# Side-chain replacements in a minibinder against a phage tail assembly protein

Target, a phage tail assembly protein: MELLQTEFSFTLPKGYVDEAGTLHKQGTMRLATAADEITPLRDSRVQQNPAYLTVILLSRVVTSLGGLGMITPRVIEELYTSDFAYLQELYNRINQNGTNSVHAKCPKCEQPFELELESPGE

Starting minibinder: NRAHLTRRERREEREFRRKILEQVLARTERELAAAWRDFMARLKADPSASSAADLAAMKKYVRLMMLSQDIRYKISQL

Here is the predicted structure of the unmutated complex.
Amino acid sequence: MELLQTEFSFTLPKGYVDEAGTLHKQGTMRLATAADEITPLRDSRVQQNPAYLTVILLSRVVTSLGGLGMITPRVIEELYTSDFAYLQELYNRINQNGTNSVHAKCPKCEQPFELELESPGE
Amino acid sequence: NRAHLTRRERREEREFRRKILEQVLARTERELAAAWRDFMARLKADPSASSAADLAAMKKYVRLMMLSQDIRYKISQL
């Protein structure tokens, strides 16, 4: 029997240290719904500061982080930048924000690499 | 063959990759700014902003924001 996976575990690269000094690194993220992506745009904080969109979005979909009782936007704000970026990459991966990959080759050393490109769609 | 790259060649590959990613980032950030302006204009015209076109504009902004941040992270890992 095979079930759709809707929740994904992760380990933060550095981890979040709470007010008590406890380190939290293990957590879970659920698949986003349309409401998760749209509703934050109506928040006045996002309208005043567009970067706050990601903070709210991640606080909605991170369902656990260590022993924290609640994942608030403040918890997300206080993450180290590498941990924040890690969660954002995980979000993109599990929600299949798909991109076309373009294979490129360095003209000097001829080493191939792959660049993910998002189709503009519009 | 990657196994035979010199240290100089590995550095050149990394620099080329950075240049490509920076070009994509610059384009993405221009599109992101335009998408933000479009969303804000729609919200100003109709605070409910609930038509299919309004929702598409919102989704476009979210996708561009997430893409730009992913590209910035990839650059930081070079």
């Amino acid at each position: 029997m095979e079930l759709l996976q809707t929740e994904f575990s992760f380990t933060l690269p550095k981890g979040y240290v709470d007010e008590a000094g406890t380190l939290h690194k293990q957590g879970t993220m659920r698949l986003a719904t349309a409401a998760d992506e749209i509703t934050p745009l109506r928040d006045s904080r996002v309208q005043q500061n567009p970067a706050y969109l990601t903070v709210i979005l991640l606080s909605r979909v991170v369902t656990s982080l260590g022993g924290l009782g609640m994942i608030t936007p403040r918890v997300i704000e206080e993450l180290y930048t590498s941990d924040f970026a890690y969660l954002q990459e995980l979000y993109n991966r599990i929600n299949q924000n798909g991109t076309n990959s373009v294979h490129a080759k360095c003209p000097k050393c001829e080493q191939p690499f792959e660049l993910e490109l998002e189709s503009p769609g519009e | 063959n990657r196994a035979h790259l010199t240290r100089r060649e590995r550095r050149e590959e990394r620099e080329f990759r950075r240049k490509i990613l920076e070009q994509v980032l610059a384009r993405t950030e221009r599109e992101l700014a335009a998408a933000w302006r479009d969303f804000m204009a729609r919200l100003k015209a109709d605070p409910s902003a609930s038509s299919a076109a309004d929702l598409a504009a919102m989704k476009k902004y979210v996708r561009l924001m997430m893409l730009s941040q992913d590209i910035r992270y990839k650059i930081s890992q070079l």

All structures here are computed, and every binding outcome is inferred from them rather than measured.

## Design 1: L43R/Q69Y

What happens when binder Leu43 in helix 1 becomes arginine and Gln69 in helix 2 becomes tyrosine?

Result: The pair is predicted to weaken binding, so the starting design remains the baseline. Originally, Leu43 touches target Gln47, and Gln69 hydrogen-bonds to target Thr54 and Gln88. The variant cannot be placed reliably, leaving its contacts unknown.

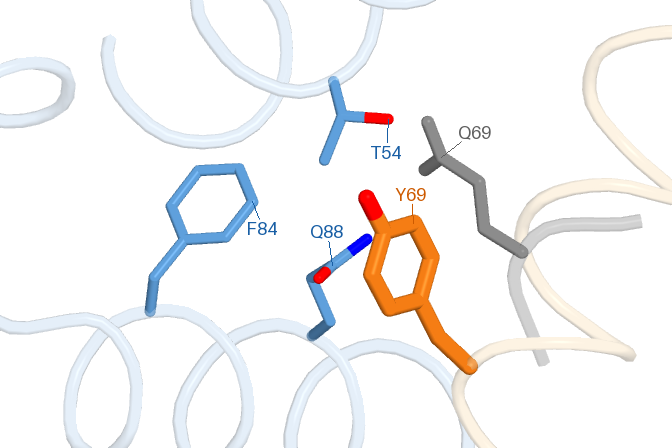
Q69Y near target Thr54, Phe84 and Gln88, with the old side chain gray, the new one orange and target residues blue. In every panel, a dashed line is a polar contact in that particular model; only those that persist from model to model count as bonds in the text.

## Design 2: K60R

Does exchanging lysine for arginine in helix 2 matter?

Result: Predicted binding is about the same, and the baseline stays. Binder Lys60 only grazes target Glu122, and arginine finds no lasting partner.

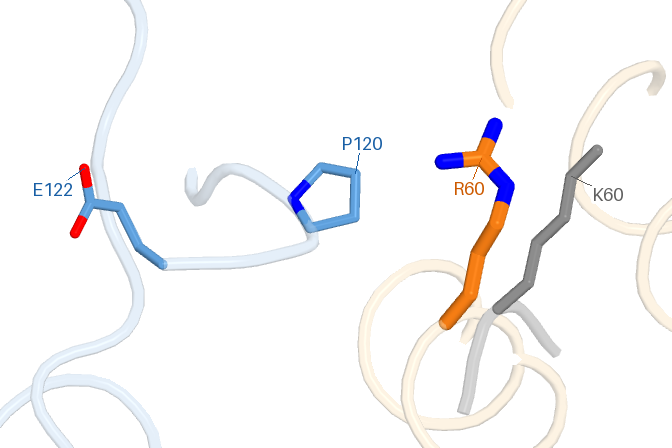
K60R beside target Pro120 and Glu122.

## Design 3: E13K/V24A

What about reversing a charge and shortening a side chain in helix 1?

Result: Binding is expected to change little, and neither replacement is kept. Binder residue 13 loses target Cys106, while residue 24 trades target Leu117 for Val102. The pose shifts and binder Gln23 gains a hydrogen bond to the backbone of target Lys105, perhaps offsetting the losses.

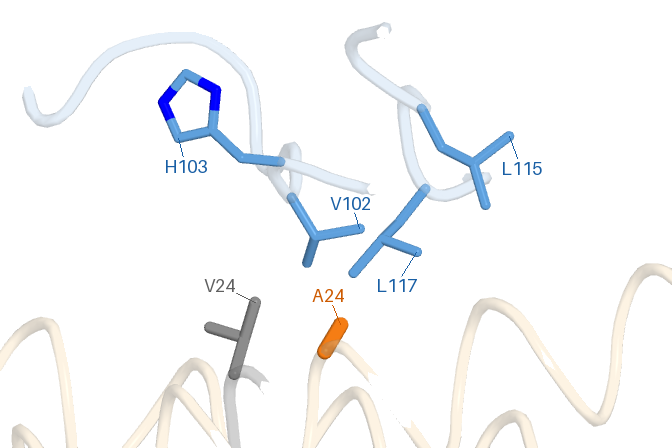
V24A with target Val102, His103, Leu115 and Leu117.

## Design 4: D70I

How does isoleucine compare with aspartate in helix 2?

Result: D70I is predicted to strengthen binding greatly and becomes the baseline. Binder Asp70 only skims target Glu89, Asn92 and Glu116, whereas Ile70 rests against target Gln88 and Glu89 in a shifted pose. The replacement probably relieves repulsion between acids while covering the nonpolar stems of the target's side chains.

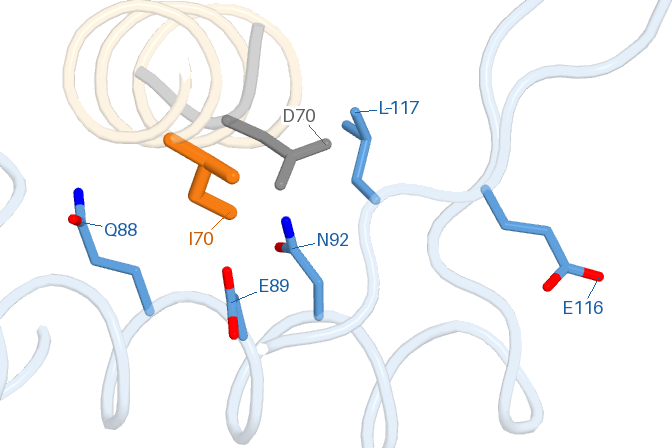
D70I among target Gln88, Glu89, Asn92 and Glu116.

## Design 5: F16D/I70N

Can polar side chains stand in for a hydrophobic residue on each helix?

Result: Together they are predicted to weaken binding and are dropped. Binder Phe16 lies against target Cys106, Pro107 and Lys108, while Asp16 offers only a salt bridge to Lys108. Binder Asn70 swaps packing for a hydrogen bond to target Glu89. These polar bonds may not repay the lost nonpolar contact.

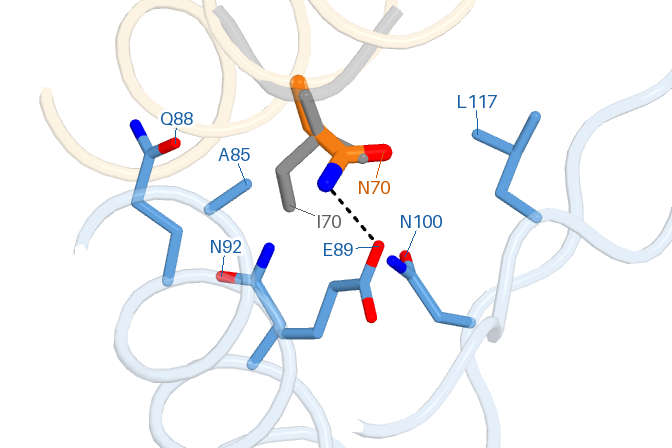
I70N near target Gln88, Glu89 and Asn92.

## Design 6: W36Q

What if the tryptophan in helix 1 becomes glutamine?

Result: Modelled binding holds roughly level, leaving the baseline unchanged. Binder Trp36 contacts target Gln47 and Pro50, while glutamine scarcely reaches Pro50. The large ring appears dispensable.

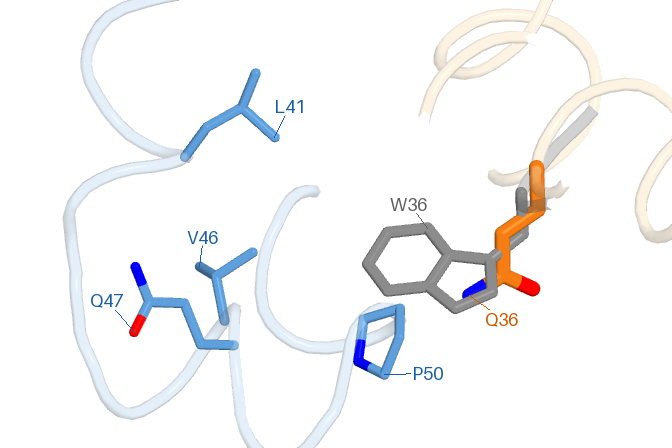
W36Q beside target Val46, Gln47 and Pro50.

## Design 7: I20F/K59Y

How does adding an aromatic ring to each helix work out?

Result: This is predicted to weaken binding and is not kept. Binder residue 20 leaves target Pro107, retains Phe113 and adds Val102 and Leu115, while residue 59 closes on target Glu37. However, binder Gln23 and Val24 lose target Lys105 and Ala104, so the added bulk may disturb helix 1's fit against that strand.

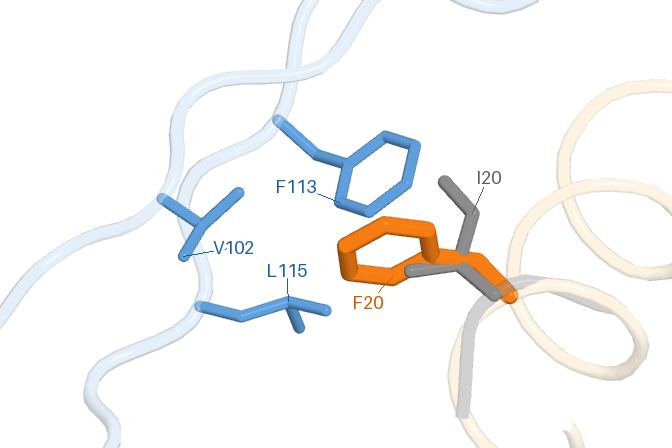
I20F with target Val102, Phe113 and Leu115, the old binder overlaid on the new pose.

## Design 8: W36M/V62M

What do methionines do at binder positions 36 and 62?

Result: They are predicted to weaken binding sharply, and the baseline stands. Met36 retains target Pro50 but loses Gln47. In helix 2, Met62 keeps valine's contacts with target Glu37 and Leu53 and reaches Leu57, which binder Met66 loses. Since W36Q is tolerated, crowding at 62 is the likelier cause, though it is never tested alone.

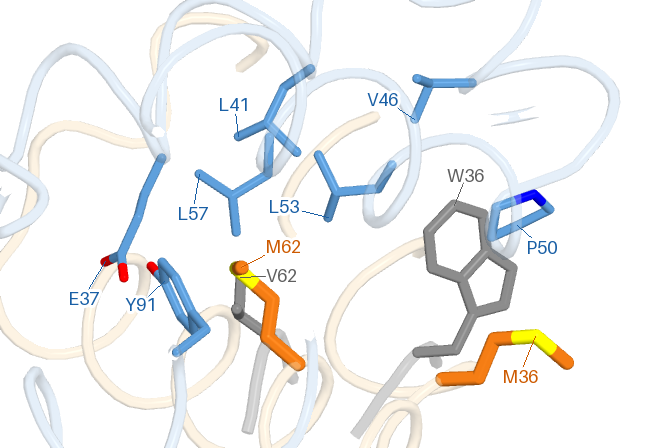
W36M/V62M with target Glu37, Pro50, Leu53 and Leu57.

## Design 9: R63K/Y73R

How does helix 2 fare with lysine at 63 and arginine at 73?

Result: Binding is predicted to weaken, so both are discarded. Binder Arg63 leans on target Gln96, which the shorter lysine hardly reaches. Binder Tyr73 covers target Thr81, Ser82 and Ala85, while arginine keeps only Ala85. Either loss could matter.

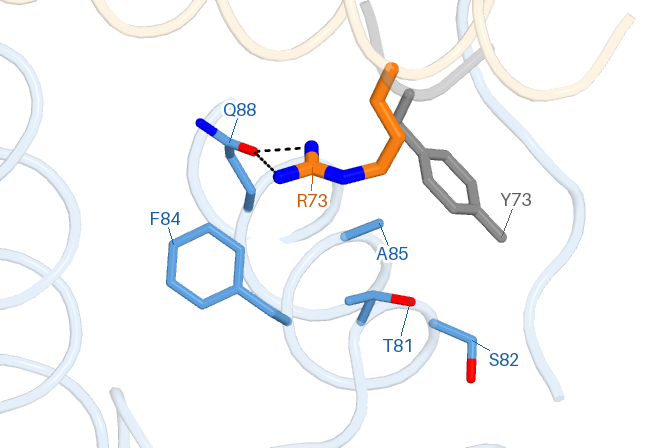
Y73R near target Thr81, Ser82 and Ala85.

## Design 10: K59A/I70Y

What follows from trimming binder Lys59 and enlarging Ile70?

Result: Predicted binding barely moves, and the baseline stays. Residue 59 only brushes target Glu37 either way. Tyr70 gives up target Gln88 but meets Ala85, Glu89 and Leu117, suggesting that a ring can also provide suitable nonpolar surface.

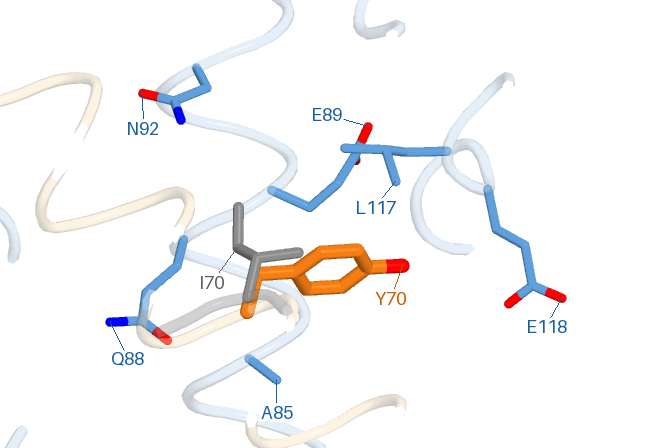
I70Y among target Ala85, Gln88, Glu89 and Leu117.

## Design 11: L55F

Does phenylalanine differ from leucine early in helix 2?

Result: Computed binding is essentially unchanged, so leucine remains. The binder side chain moves from target Ile38 to Ala34, apparently an even trade of nonpolar contacts.

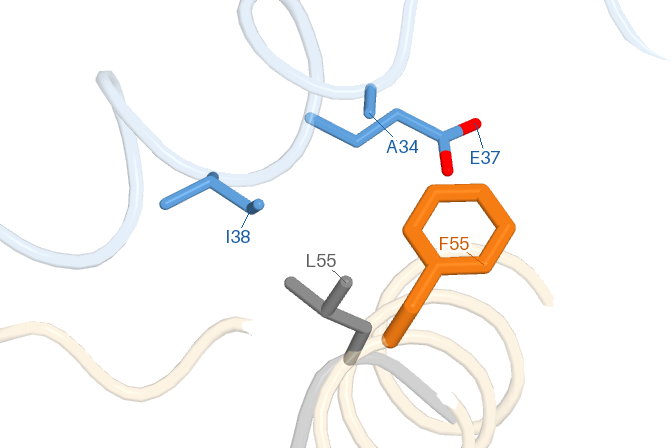
L55F beside target Ala34, Glu37 and Ile38.

## Design 12: R63N/Q69S

What if two polar side chains in helix 2 get shorter?

Result: Shortening both is predicted to weaken binding, and neither is retained. Binder residue 63 loses target Gln96. Binder Gln69 hydrogen-bonds to target Thr54, Gln88 and the Ala51 backbone, while serine keeps only Gln88. Reach plausibly matters at both sites.

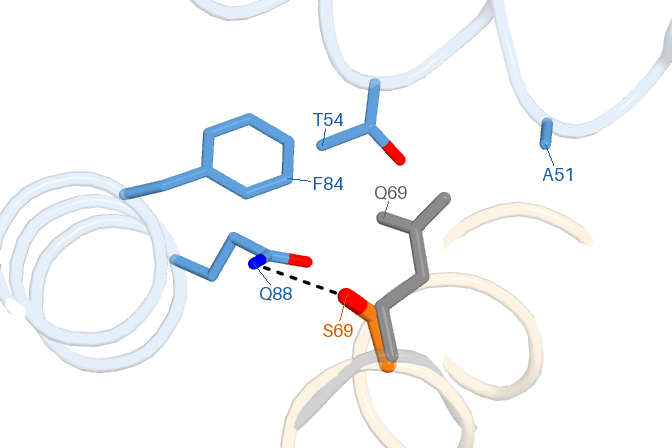
Q69S with target Ala51, Thr54 and Gln88.

## Design 13: F39V/L55Q

How do valine in helix 1 and glutamine in helix 2 combine?

Result: The combination is predicted to strengthen binding and joins D70I in the baseline. Binder residues 39 and 55 keep their respective partners, target Leu41 and Ile38. Elsewhere, binder Ala49 gains target Ile38, and binder Val62 gains target Leu57 and Tyr91. The binder may settle more closely, though neither replacement can be credited alone.

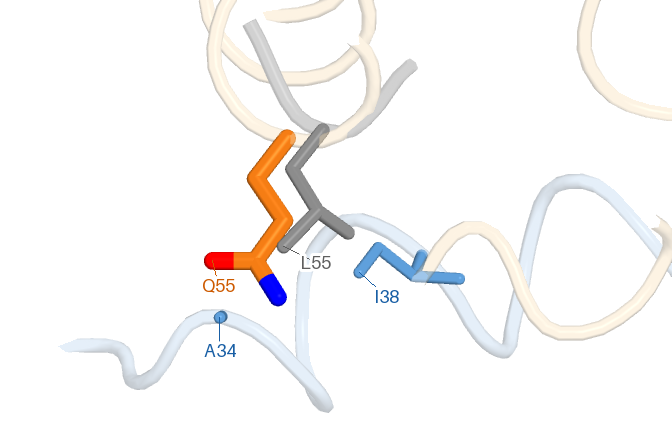
L55Q beside target Ala34 and Ile38.

## Design 14: Q69I

Can isoleucine take the place of binder Gln69?

Result: Q69I is predicted to weaken binding, so glutamine stays. Isoleucine fits against target Thr54, Phe84 and Gln88, but its side chain cannot make glutamine's hydrogen bonds. This single replacement suggests that those bonds are worth more than extra packing here.

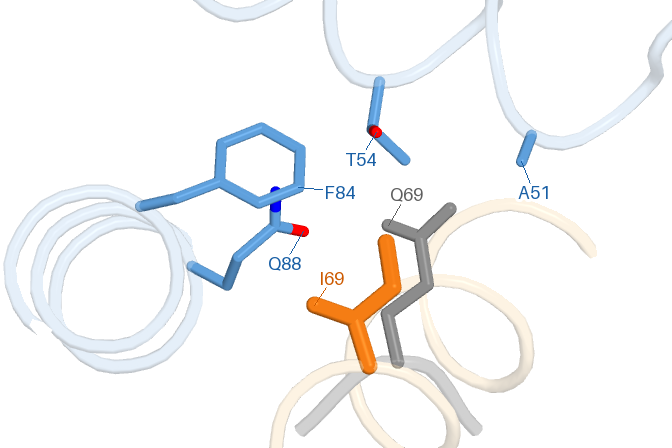
Q69I among target Ala51, Thr54, Phe84 and Gln88.

## Design 15: W36H/A49L

What about histidine in helix 1 and leucine in the connecting loop?

Result: Binding is predicted to strengthen, and both enter the baseline. Binder Trp36 touches target Val46, Gln47 and Pro50, whereas histidine just grazes Pro50. Binder Leu49 keeps alanine's partner, target Ile38, and may cover it more fully. Contacts are also gained and lost elsewhere, leaving the cause uncertain.

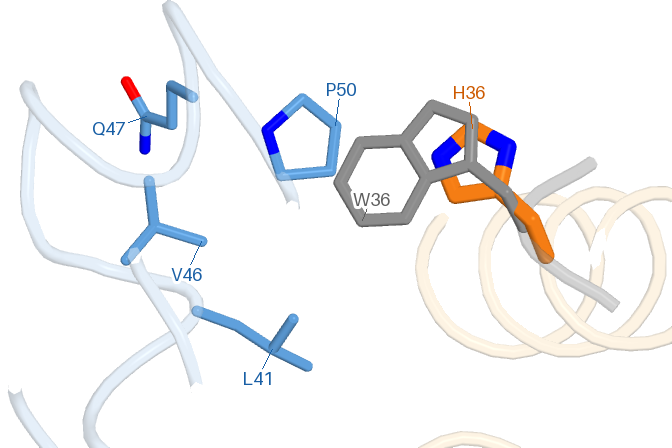
W36H near target Val46, Gln47 and Pro50.

## Design 16: Y73H

Does ring size matter at binder position 73?

Result: Predicted binding is similar, and tyrosine stays. Histidine covers the same target residues, Thr81, Ser82 and Ala85, so either flat ring seems adequate.

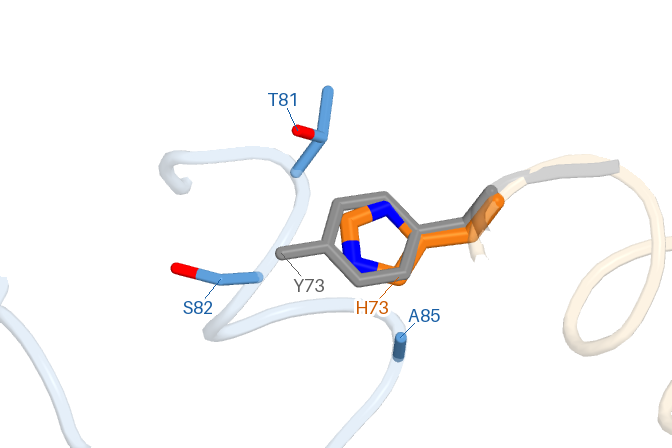
Y73H with target Thr81, Ser82 and Ala85.

## Design 17: M58V

How does branched valine compare with flexible methionine in helix 2?

Result: The two are expected to bind about equally, so the baseline holds. Valine preserves methionine's contacts with target Glu37 and Leu41 and adds Ile38, without evident benefit.

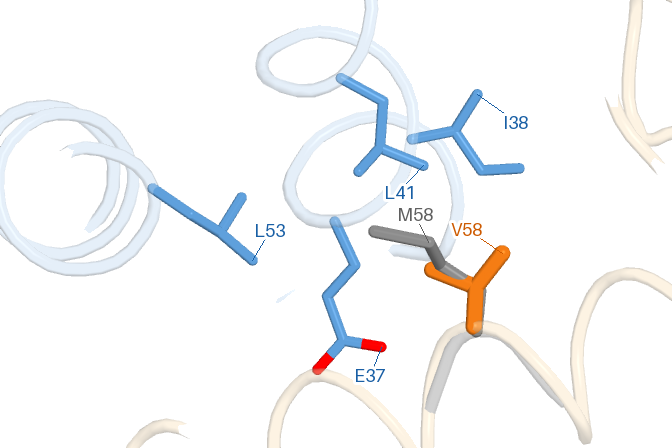
M58V beside target Glu37, Ile38 and Leu41.

## Design 18: I20L/I70K

What happens when binder Ile20 becomes leucine and Ile70 becomes lysine?

Result: These replacements are predicted to weaken binding and are set aside. Leu20 keeps target Pro107 and Phe113 and adds Leu115. Lys70 loses target Gln88 but forms salt bridges with Glu89 and Glu118. Meanwhile, binder Lys19 and Arg27 lose target Pro107 and His103. Those losses, or the cost of stripping water from lysine, may outweigh the new bridges.

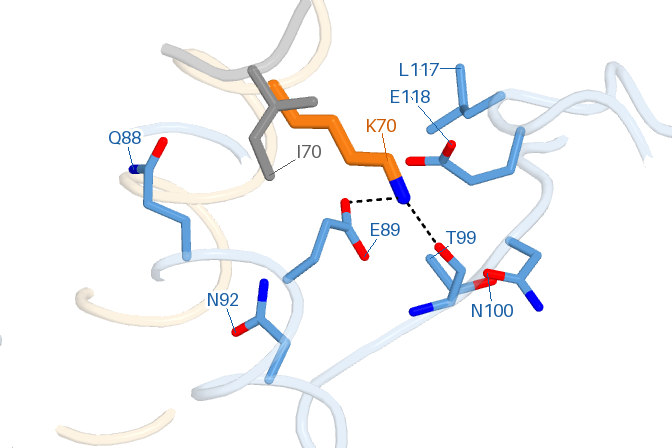
I70K among target Gln88, Glu89, Leu117 and Glu118.

## The final design: W36H/F39V/A49L/L55Q/D70I

Design 15 ranks best overall. Its interface is confidently modelled, and it is predicted to bind far more strongly than the start.

Final sequence: NRAHLTRRERREEREFRRKILEQVLARTERELAAAHRDVMARLKADPSLSSAADQAAMKKYVRLMMLSQIIRYKISQL

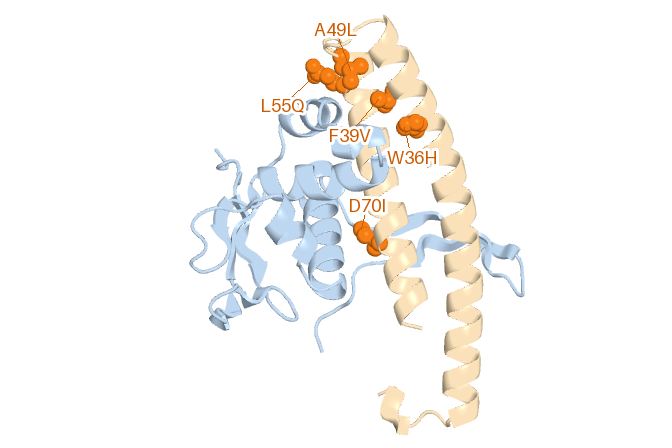
The final complex, with the target pale blue, the binder pale orange and side chains that differ from the start as orange spheres.

## What this target wants from a binder

Helix 2 carries much of the modelled interface, with binder Val62, Met65 and Met66 covering the patch around target Thr54, Leu57 and Tyr91. The predictions favor glutamine at binder position 69, bonding to target Ala51, Thr54 and Gln88, and a largely nonpolar residue such as isoleucine at 70. Less directly, they support a ring at 73 and arginine at 63.

On helix 1, binder Phe16, Ile20 and Gln23 hold the region around target Lys105 and Pro107. Binder Val39 with Gln55, and His36 with Leu49, are favored as pairs, while position 58 accepts methionine or valine.

The predictions argue most clearly against aspartate at binder position 70 and against losing Gln69's hydrogen bonds. Paired replacements also suggest avoiding asparagine or lysine at 70 and extra bulk at 20 or 62.